# Designing a nanobody against a Post-SET domain-containing protein

The target, a Post-SET domain-containing protein from Planctomycetia: MRIYPRHLPVIADEPQAEEFRVIDVDDHRGQGVEVLRRFAAGELLFRMNGVLRDYVTQYTLQVGPNEHLDDPYVGGKVLHCCDPNSMLEPRTRCYIAVRDIEPGELLTMDYDLTEDYLFKAFECRCGADNCRGYVAGRLAEVPAVANA

The starting nanobody, numbered sequentially along its chain: QVQLVESGGGLVQAGGSLRLSCAASGRTFSISTMGWFRQAPGKEREFVAAIRWISGSTYYADSVKGRFTISRDNAKNTVYLQMNSLKPEDTAVYYCAAAENIFKPVFAPGSYNYWGQGTQVTVSS

Predicted structure:
């Protein structure tokens, strides 16, 4: 069953409701994408749909220089982790598992590997051993004192 | 810190039902997931069921699917395990657990930061 709304064209390898679900996570993070079946390391998860923009929004993923794919339905809701279980391949717009992923896990990616600048920088609480503490995009200057 | 207190265990005949409760107290705002595990004598602790605190999404071990139901009452910071059609194989100490890190697997004991003391469930034939 299709997750993307009817007005978007059907694309190959788009996410299916039998495999993924958008869930509320908490007030800090908002929503996330839950995996409903096992995926092996290296396996294709899904291809993003959306509207290409030349600016950043809360749900855009950068797919090239000044190219931001706005997916407020699925792909733009994949959460950040400093030790993620997936990656976004910008040229193909596909999420790929970087390790085995079990049903009930949330999908994660490292935003600093794709995003020059985030819509909103944040303090990271992902709990990974290598957590950077603050995520702003790979070209952003990290402030000495975070804004409240 | 989170404290977990289980209740509702006991002796029941096969085919019967029990309802376990787990009350959470302390810094409960940090809980992302609550779960039930069980351990029979001489066996490894095994996953039974889990529920995500905010979404209400539920997860079950195959051995209990269709017979057990996990639920929550957020106002009371309590999770329940309704156990129906009980079998002698369900005999175990049942442990309540709570996890803070939402990115860890719900079925793995290592994902859980806090554990109750356990409640005995005995199913007679």
């Amino acid at each position: 069953m299709r997750i993307y709304p009817r007005h978007l064209p059907v694309i190959a390898d788009e996410p299916q409701a039998e495999e993924f679900r958008v869930i509320d996570v908490d007030d800090h993070r908002g929503q996330g994408v839950e995996v409903l079946r096992r995926f092996a390391a290296g396996e294709l998860l899904f291809r993003m749909n959306g509207v290409l923009r030349d600016y950043v929004t809360q749900y855009t993923l950068q797919v090239g220089p000044n190219e931001h794919l706005d997916d407020p339905y699925v792909g733009g809701k994949v959460l950040h982790c400093c030790d993620p279980n997936s990656m976004l391949e910008p040229r193909t717009r596909c999420y790929i598992a970087v390790r085995d992923i079990e049903p009930g896990e949330l999908l994660t990616m490292d935003y600093d590997l794709t995003e020059d600048y985030l819509f909103k920088a944040f303090e990271c609480r992902c709990g990974a051993d290598n957590c950077r503490g603050y995520v702003a995009g790979r070209l952003a200057e990290v402030p000495a004192v975070a804004n409240a | 810190q989170v404290q977990l207190v289980e209740s509702g265990g006991g002796l029941v005949q096969a085919g019967g039902s029990l309802r376990l409760s787990c009350a959470a107290s302390g810094r409960t705002f940090s809980i992302s997931t609550m779960g039930w595990f069980r351990q029979a004598p001489g066996k490894e602790r095994e996953f039974v069921a889990a529920i995500r605190w905010i979404s209400g999404s539920t997860y079950y071990a195959d051995s209990v699917k269709g017979r057990f139901t996990i639920s929550r009452d957020n106002a009371k910071n309590t999770v329940y395990l309704q156990m129906n059609s009980l079998k002698p194989e369900d005999t175990a100490v049942y442990y309540c657990a709570a996890a803070e890190n939402i990115f860890k697997p719900v079925f793995a004991p290592g994902s859980y930061n806090y554990w109750g003391q356990g409640t005995q469930v005995t199913v007679s034939s």

All structures and binding changes here are computed predictions, not measurements.

## Contacts across CDR2 and CDR3

In the binder, S57 grazes target R21, I23 and E34, F103 packs against target R29, L79, L106, T108 and C126, and G110 makes no lasting contact. If I introduce S57I, F103L and G110S, does binding go down?

Prediction: Yes, it drops. The variant has no reliable pose, and no single mutation can be blamed.

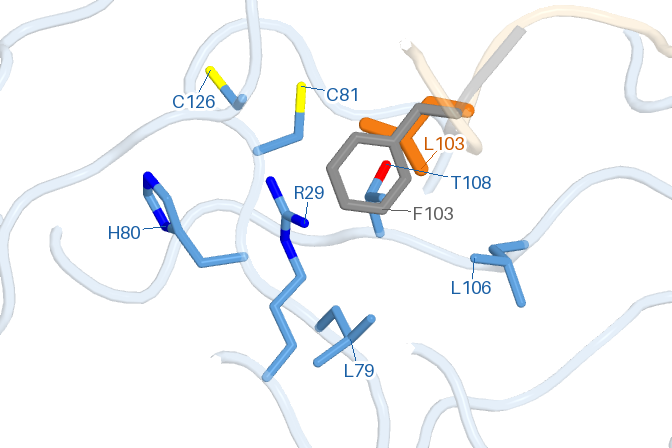
F103L overlaid on the earlier pose near target L79, L106 and C126, with the old side chain gray, the new one orange and target residues blue. Here and below, any dashes link polar atoms that lie close in one sampled model; the discussion ignores those that don't recur across predictions.

Binder R52 hydrogen-bonds to the target's G104 backbone. Should I prioritize R52N?

Prediction: No, binding falls, and the pose becomes uncertain. Asparagine may be too short to replace arginine's bond.

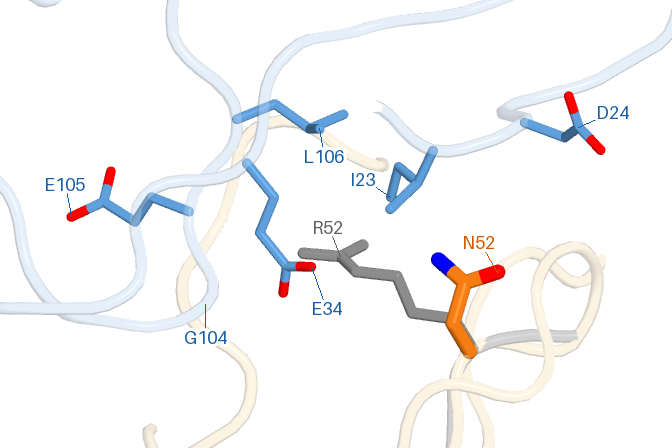
R52N overlaid on the earlier pose near target E34 and G104.

Binder N101 hydrogen-bonds to the target's C126 backbone. How does N101F look for binding?

Prediction: Poor; binding deteriorates, with no dependable pose. A likely cause is that phenylalanine's ring cannot make that bond.

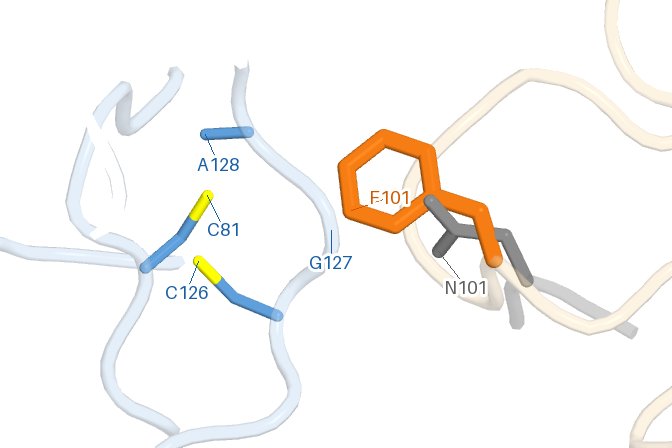
N101F near target C81, C126 and G127.

Binder Y59 hydrogen-bonds to target E34 and rests against it and G104, while binder F103 covers the patch around target L106. Do Y59H and F103A together lower binding?

Prediction: Yes, it drops, and the placement is unclear. Alanine may leave the patch bare, though neither mutation is isolated here.

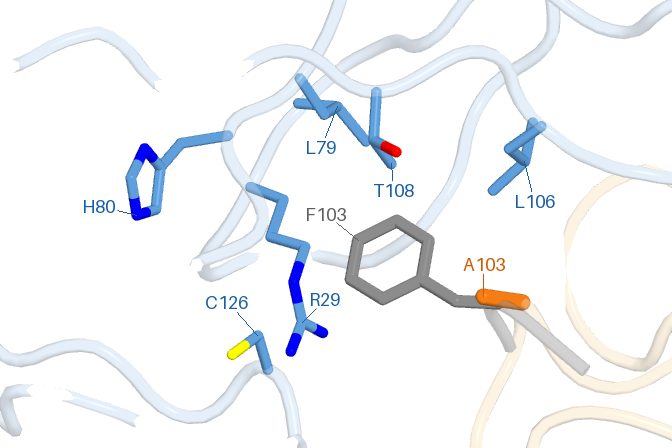
F103A overlaid on the earlier pose near target L79, L106 and C126.

Binder I102 touches target V25 and L106, binder P105 touches target E105, and binder F107 touches target E102. Should I prioritize I102W, P105A and F107K together?

Prediction: No, binding falls. With no trustworthy pose, the contacts cannot identify the cause, and the starting sequence remains the working design.

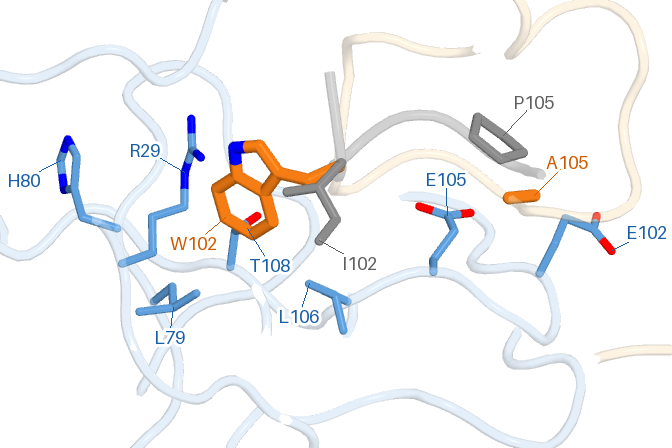
I102W and P105A near target R29, E105 and L106.

## The CDR3 loop

Binder I102 sits against target V25 and L106. How does I102P look?

Prediction: Very promising; binding improves greatly. Proline keeps target V25 and trades L106 for R29. Its ring restricts the backbone, so it may hold CDR3 in a shape that fits. I102P enters the working design.

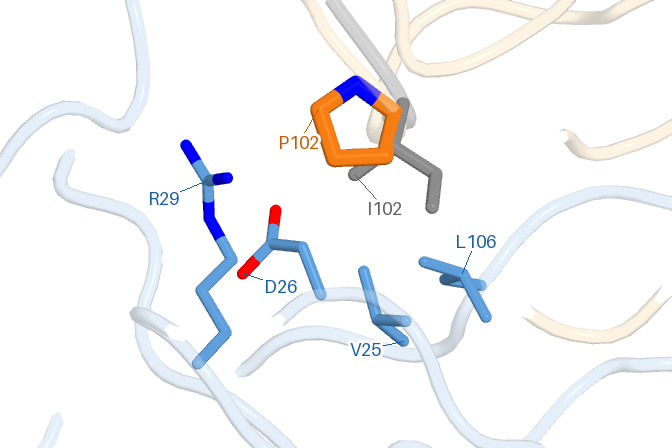
I102P near target V25, R29 and L106.

Binder F107 leans on target E102. If I introduce F107T, does binding go down?

Prediction: No, it holds about steady. Threonine makes no lasting contact, suggesting that the ring contributes little. The working design keeps F107.

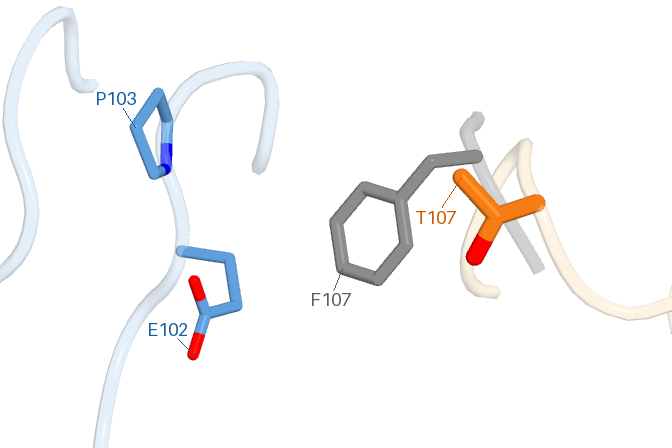
F107T near target E102 and P103.

Binder F103 now lies against target L79, C81, L106, T108 and C126. Is F103S one to prioritize?

Prediction: No, binding falls steeply, and no convincing pose emerges. Small, polar serine probably cannot cover this largely hydrophobic patch.

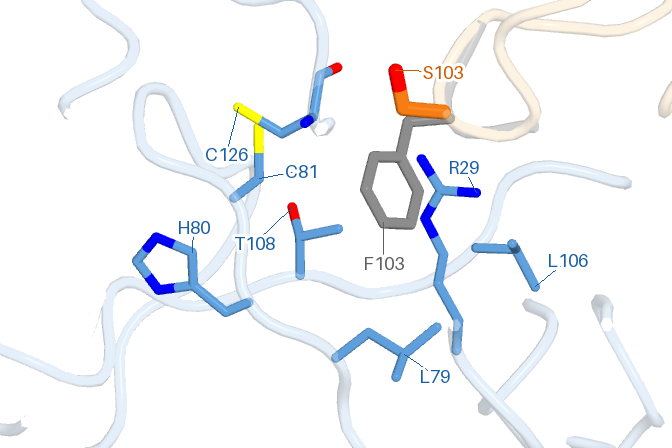
F103S overlaid on the earlier pose near target L79, L106 and C126.

## CDR2 around target E34

Binder Y59 hydrogen-bonds to target E34 and packs against it and G104. How does Y59H look on its own?

Prediction: Promising; binding improves. Histidine preserves those contacts. Binder R52 gains a salt bridge to target E34 and packing against L106, and binder S57 gains a hydrogen bond to E34. The smaller ring may let these neighbors gather around the carboxylate. Y59H is carried forward.

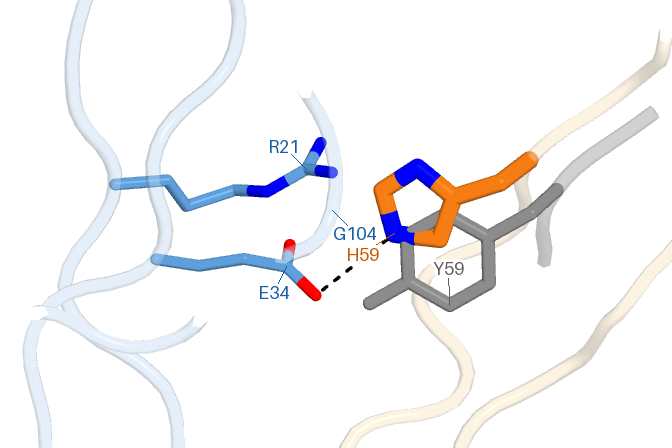
Y59H near target R21, E34 and G104.

Binder R52 now engages target E34, G104 and L106, while binder H59 meets E34 and G104. If I introduce R52F and H59Y, does binding go down?

Prediction: Yes, it drops sharply, leaving no reliable pose. Phenylalanine cannot supply arginine's charge or hydrogen bond, a likely cost, but undoing the favorable histidine may contribute too.

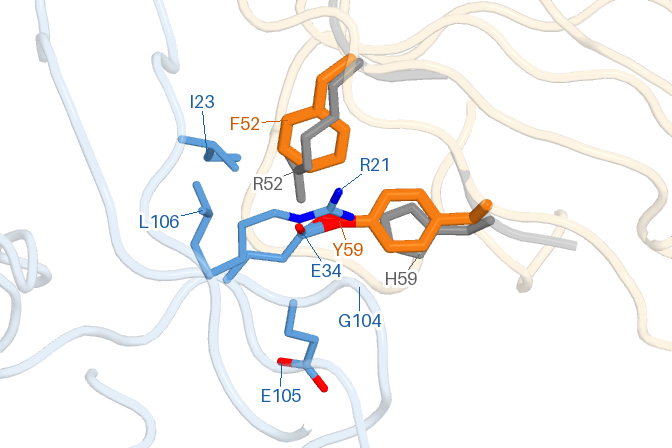
R52F and H59Y near target E34, G104 and L106.

Binder S57 hydrogen-bonds to target E34. Should I prioritize S57N?

Prediction: No, binding falls a long way. Asparagine loses that bond and lies against target R21 instead. Although also polar, it may be too large to fit beside E34.

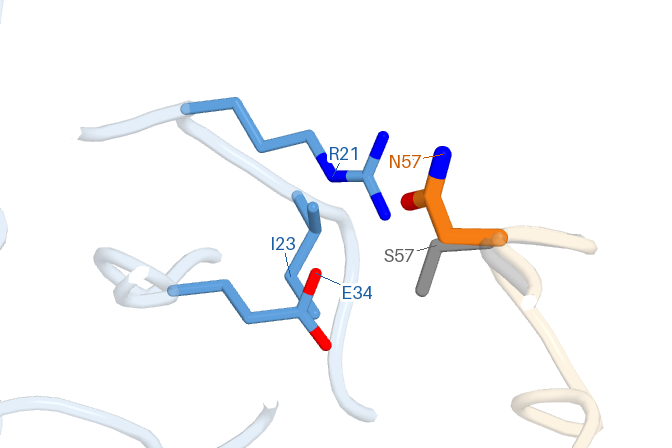
S57N near target R21, I23 and E34.

## CDR3 along the target's loops

Binder F103 contacts target R29, L79, L106, T108 and C126, and binder F107 contacts target E102. How do F103L and F107Y look together?

Prediction: Promising; binding improves. Leucine retains target L106, T108 and C126, so the patch appears not to require an aromatic ring. Tyrosine keeps target E102 and adds packing and a hydrogen bond to E105, plausibly through its hydroxyl. Their separate effects are unknown, and both join the working design.

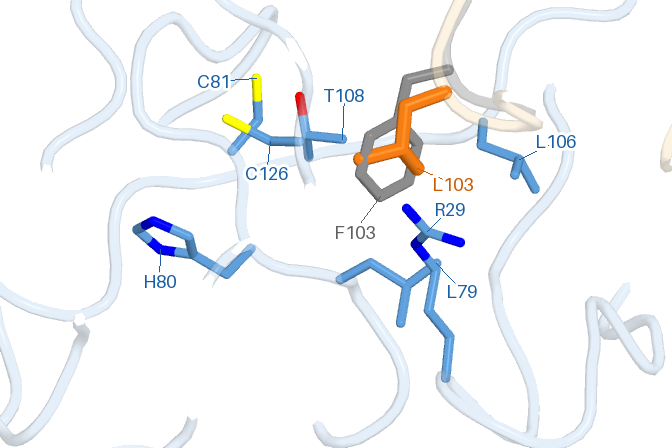
F103L near target L106, T108 and C126.

Binder K104 only brushes target G127. Does K104Q lower binding?

Prediction: Yes, it drops. Glutamine makes no lasting contact, but so faint a lost touch hardly explains the result. Lysine's charge may matter near this acidic target.

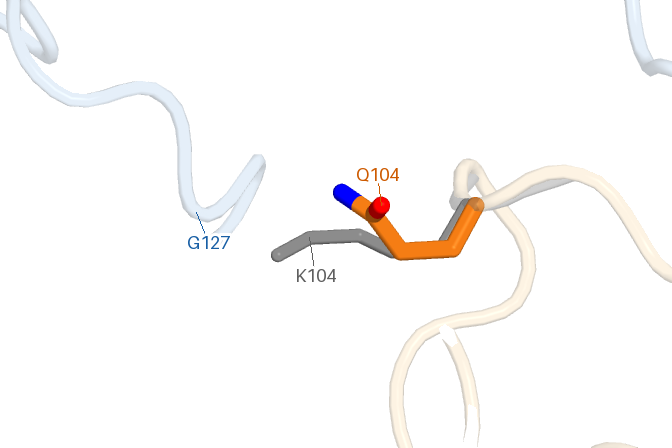
K104Q near target G127.

## The edges of the interface

Binder I54 packs against target D24 and D26, and binder P105 against target E105. Binder Y107 touches target E102 and hydrogen-bonds to E105. Should I prioritize I54K, P105Q and Y107R together?

Prediction: Yes, binding rises. Lysine lies along target D24 and V25 and forms a salt bridge with D27. Glutamine hydrogen-bonds to target E105, and arginine to the target's P103 backbone. Positive charge and hydrogen-bond donors plausibly suit these acidic surroundings, though this variant cannot apportion credit. All three are carried forward.

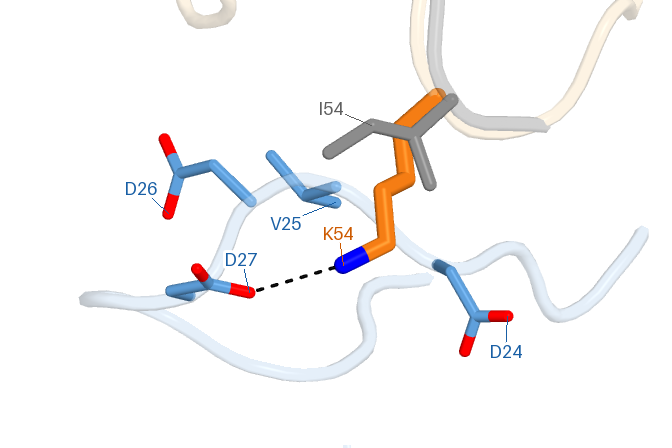
I54K near target D24, V25, D26 and D27.

Binder Q105 packs against and hydrogen-bonds to target E105. How does the reversal Q105P look?

Prediction: Unremarkable, with binding about unchanged. Proline keeps the packing without the bond, and binder R107 gains packing against target P103. The bond seems dispensable, or its loss is offset. The working design keeps Q105.

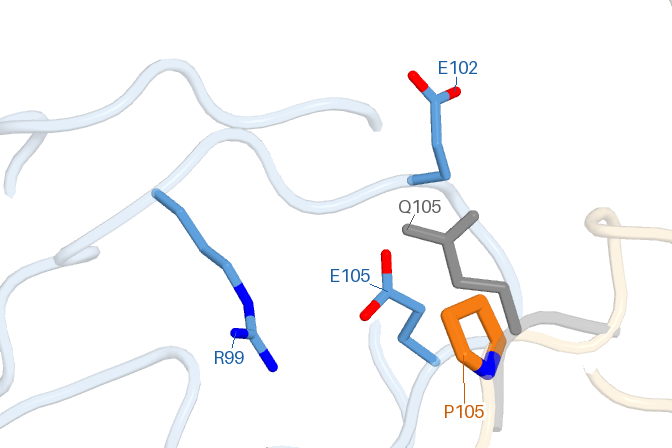
Q105P near target R99, E102 and E105.

Binder S55 rests against target I23. If I introduce S55D, does binding go down?

Prediction: Yes, it drops sharply, with no dependable pose. Aspartate puts a negative charge beside hydrophobic target I23 and near acidic D24, probably suiting neither.

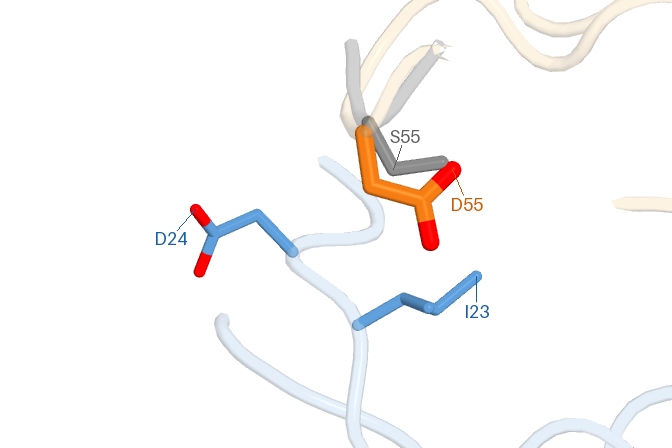
S55D overlaid on the earlier pose near target I23 and D24.

Binder K54 touches target D24 and V25 and pairs with D27, while binder Q105 bonds to target E105. Should I prioritize K54I with Q105P?

Prediction: No particular reason; binding is about the same. Isoleucine returns to target D24 and D26, proline packs against target E105, and binder R107 again gains packing against target P103. Since undoing both costs little, Y107R probably supplied most of the earlier three-mutation gain. The working design stays as it is.

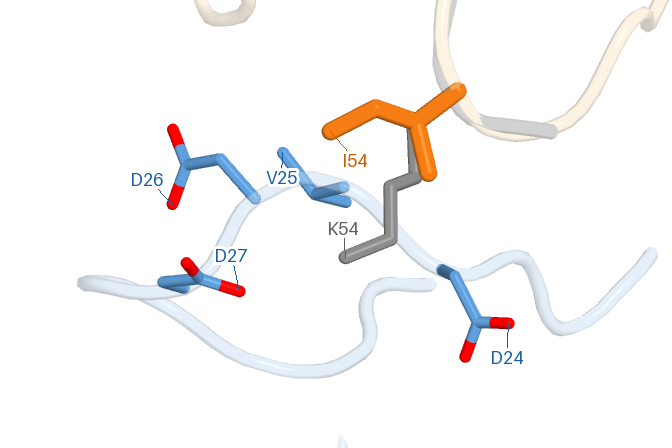
K54I near target D24, V25, D26 and D27.

## What this target wants

The best design carries I54K, Y59H, I102P, F103L, P105Q and F107R. It has a confidently modelled interface and is predicted to bind far better than the start.

Its sequence: QVQLVESGGGLVQAGGSLRLSCAASGRTFSISTMGWFRQAPGKEREFVAAIRWKSGSTHYADSVKGRFTISRDNAKNTVYLQMNSLKPEDTAVYYCAAAENPLKQVRAPGSYNYWGQGTQVTVSS

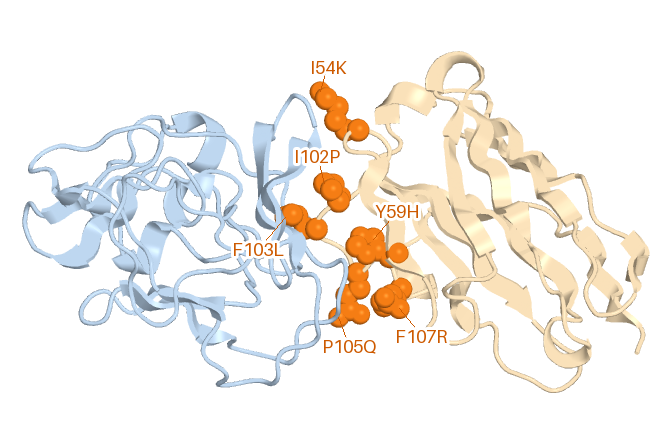
The final complex, with the target pale blue, the binder pale orange and side chains that differ from the start as orange spheres.

In CDR2, the predictions favor a polar cluster around target E34: arginine at binder position 52 for reach and charge, small serine at 57, and histidine at 59. They also favor keeping binder S55 against target I23.

In CDR3, they favor N101 for its bond to the target's C126 backbone, rigid proline at 102 against target V25 and R29, and a sizeable hydrophobic residue, leucine or phenylalanine, at 103 over target L106, T108 and C126. Lysine is preferred at binder 104 and, on less direct evidence, arginine at 107. Binder positions 54 and 105 appear more forgiving, accepting lysine or isoleucine and glutamine or proline, respectively.

The predictions argue against replacing binder R52, adding an acid at 55, enlarging 57, putting an aromatic ring at 101, shrinking 103 to a small side chain or removing the charge at 104.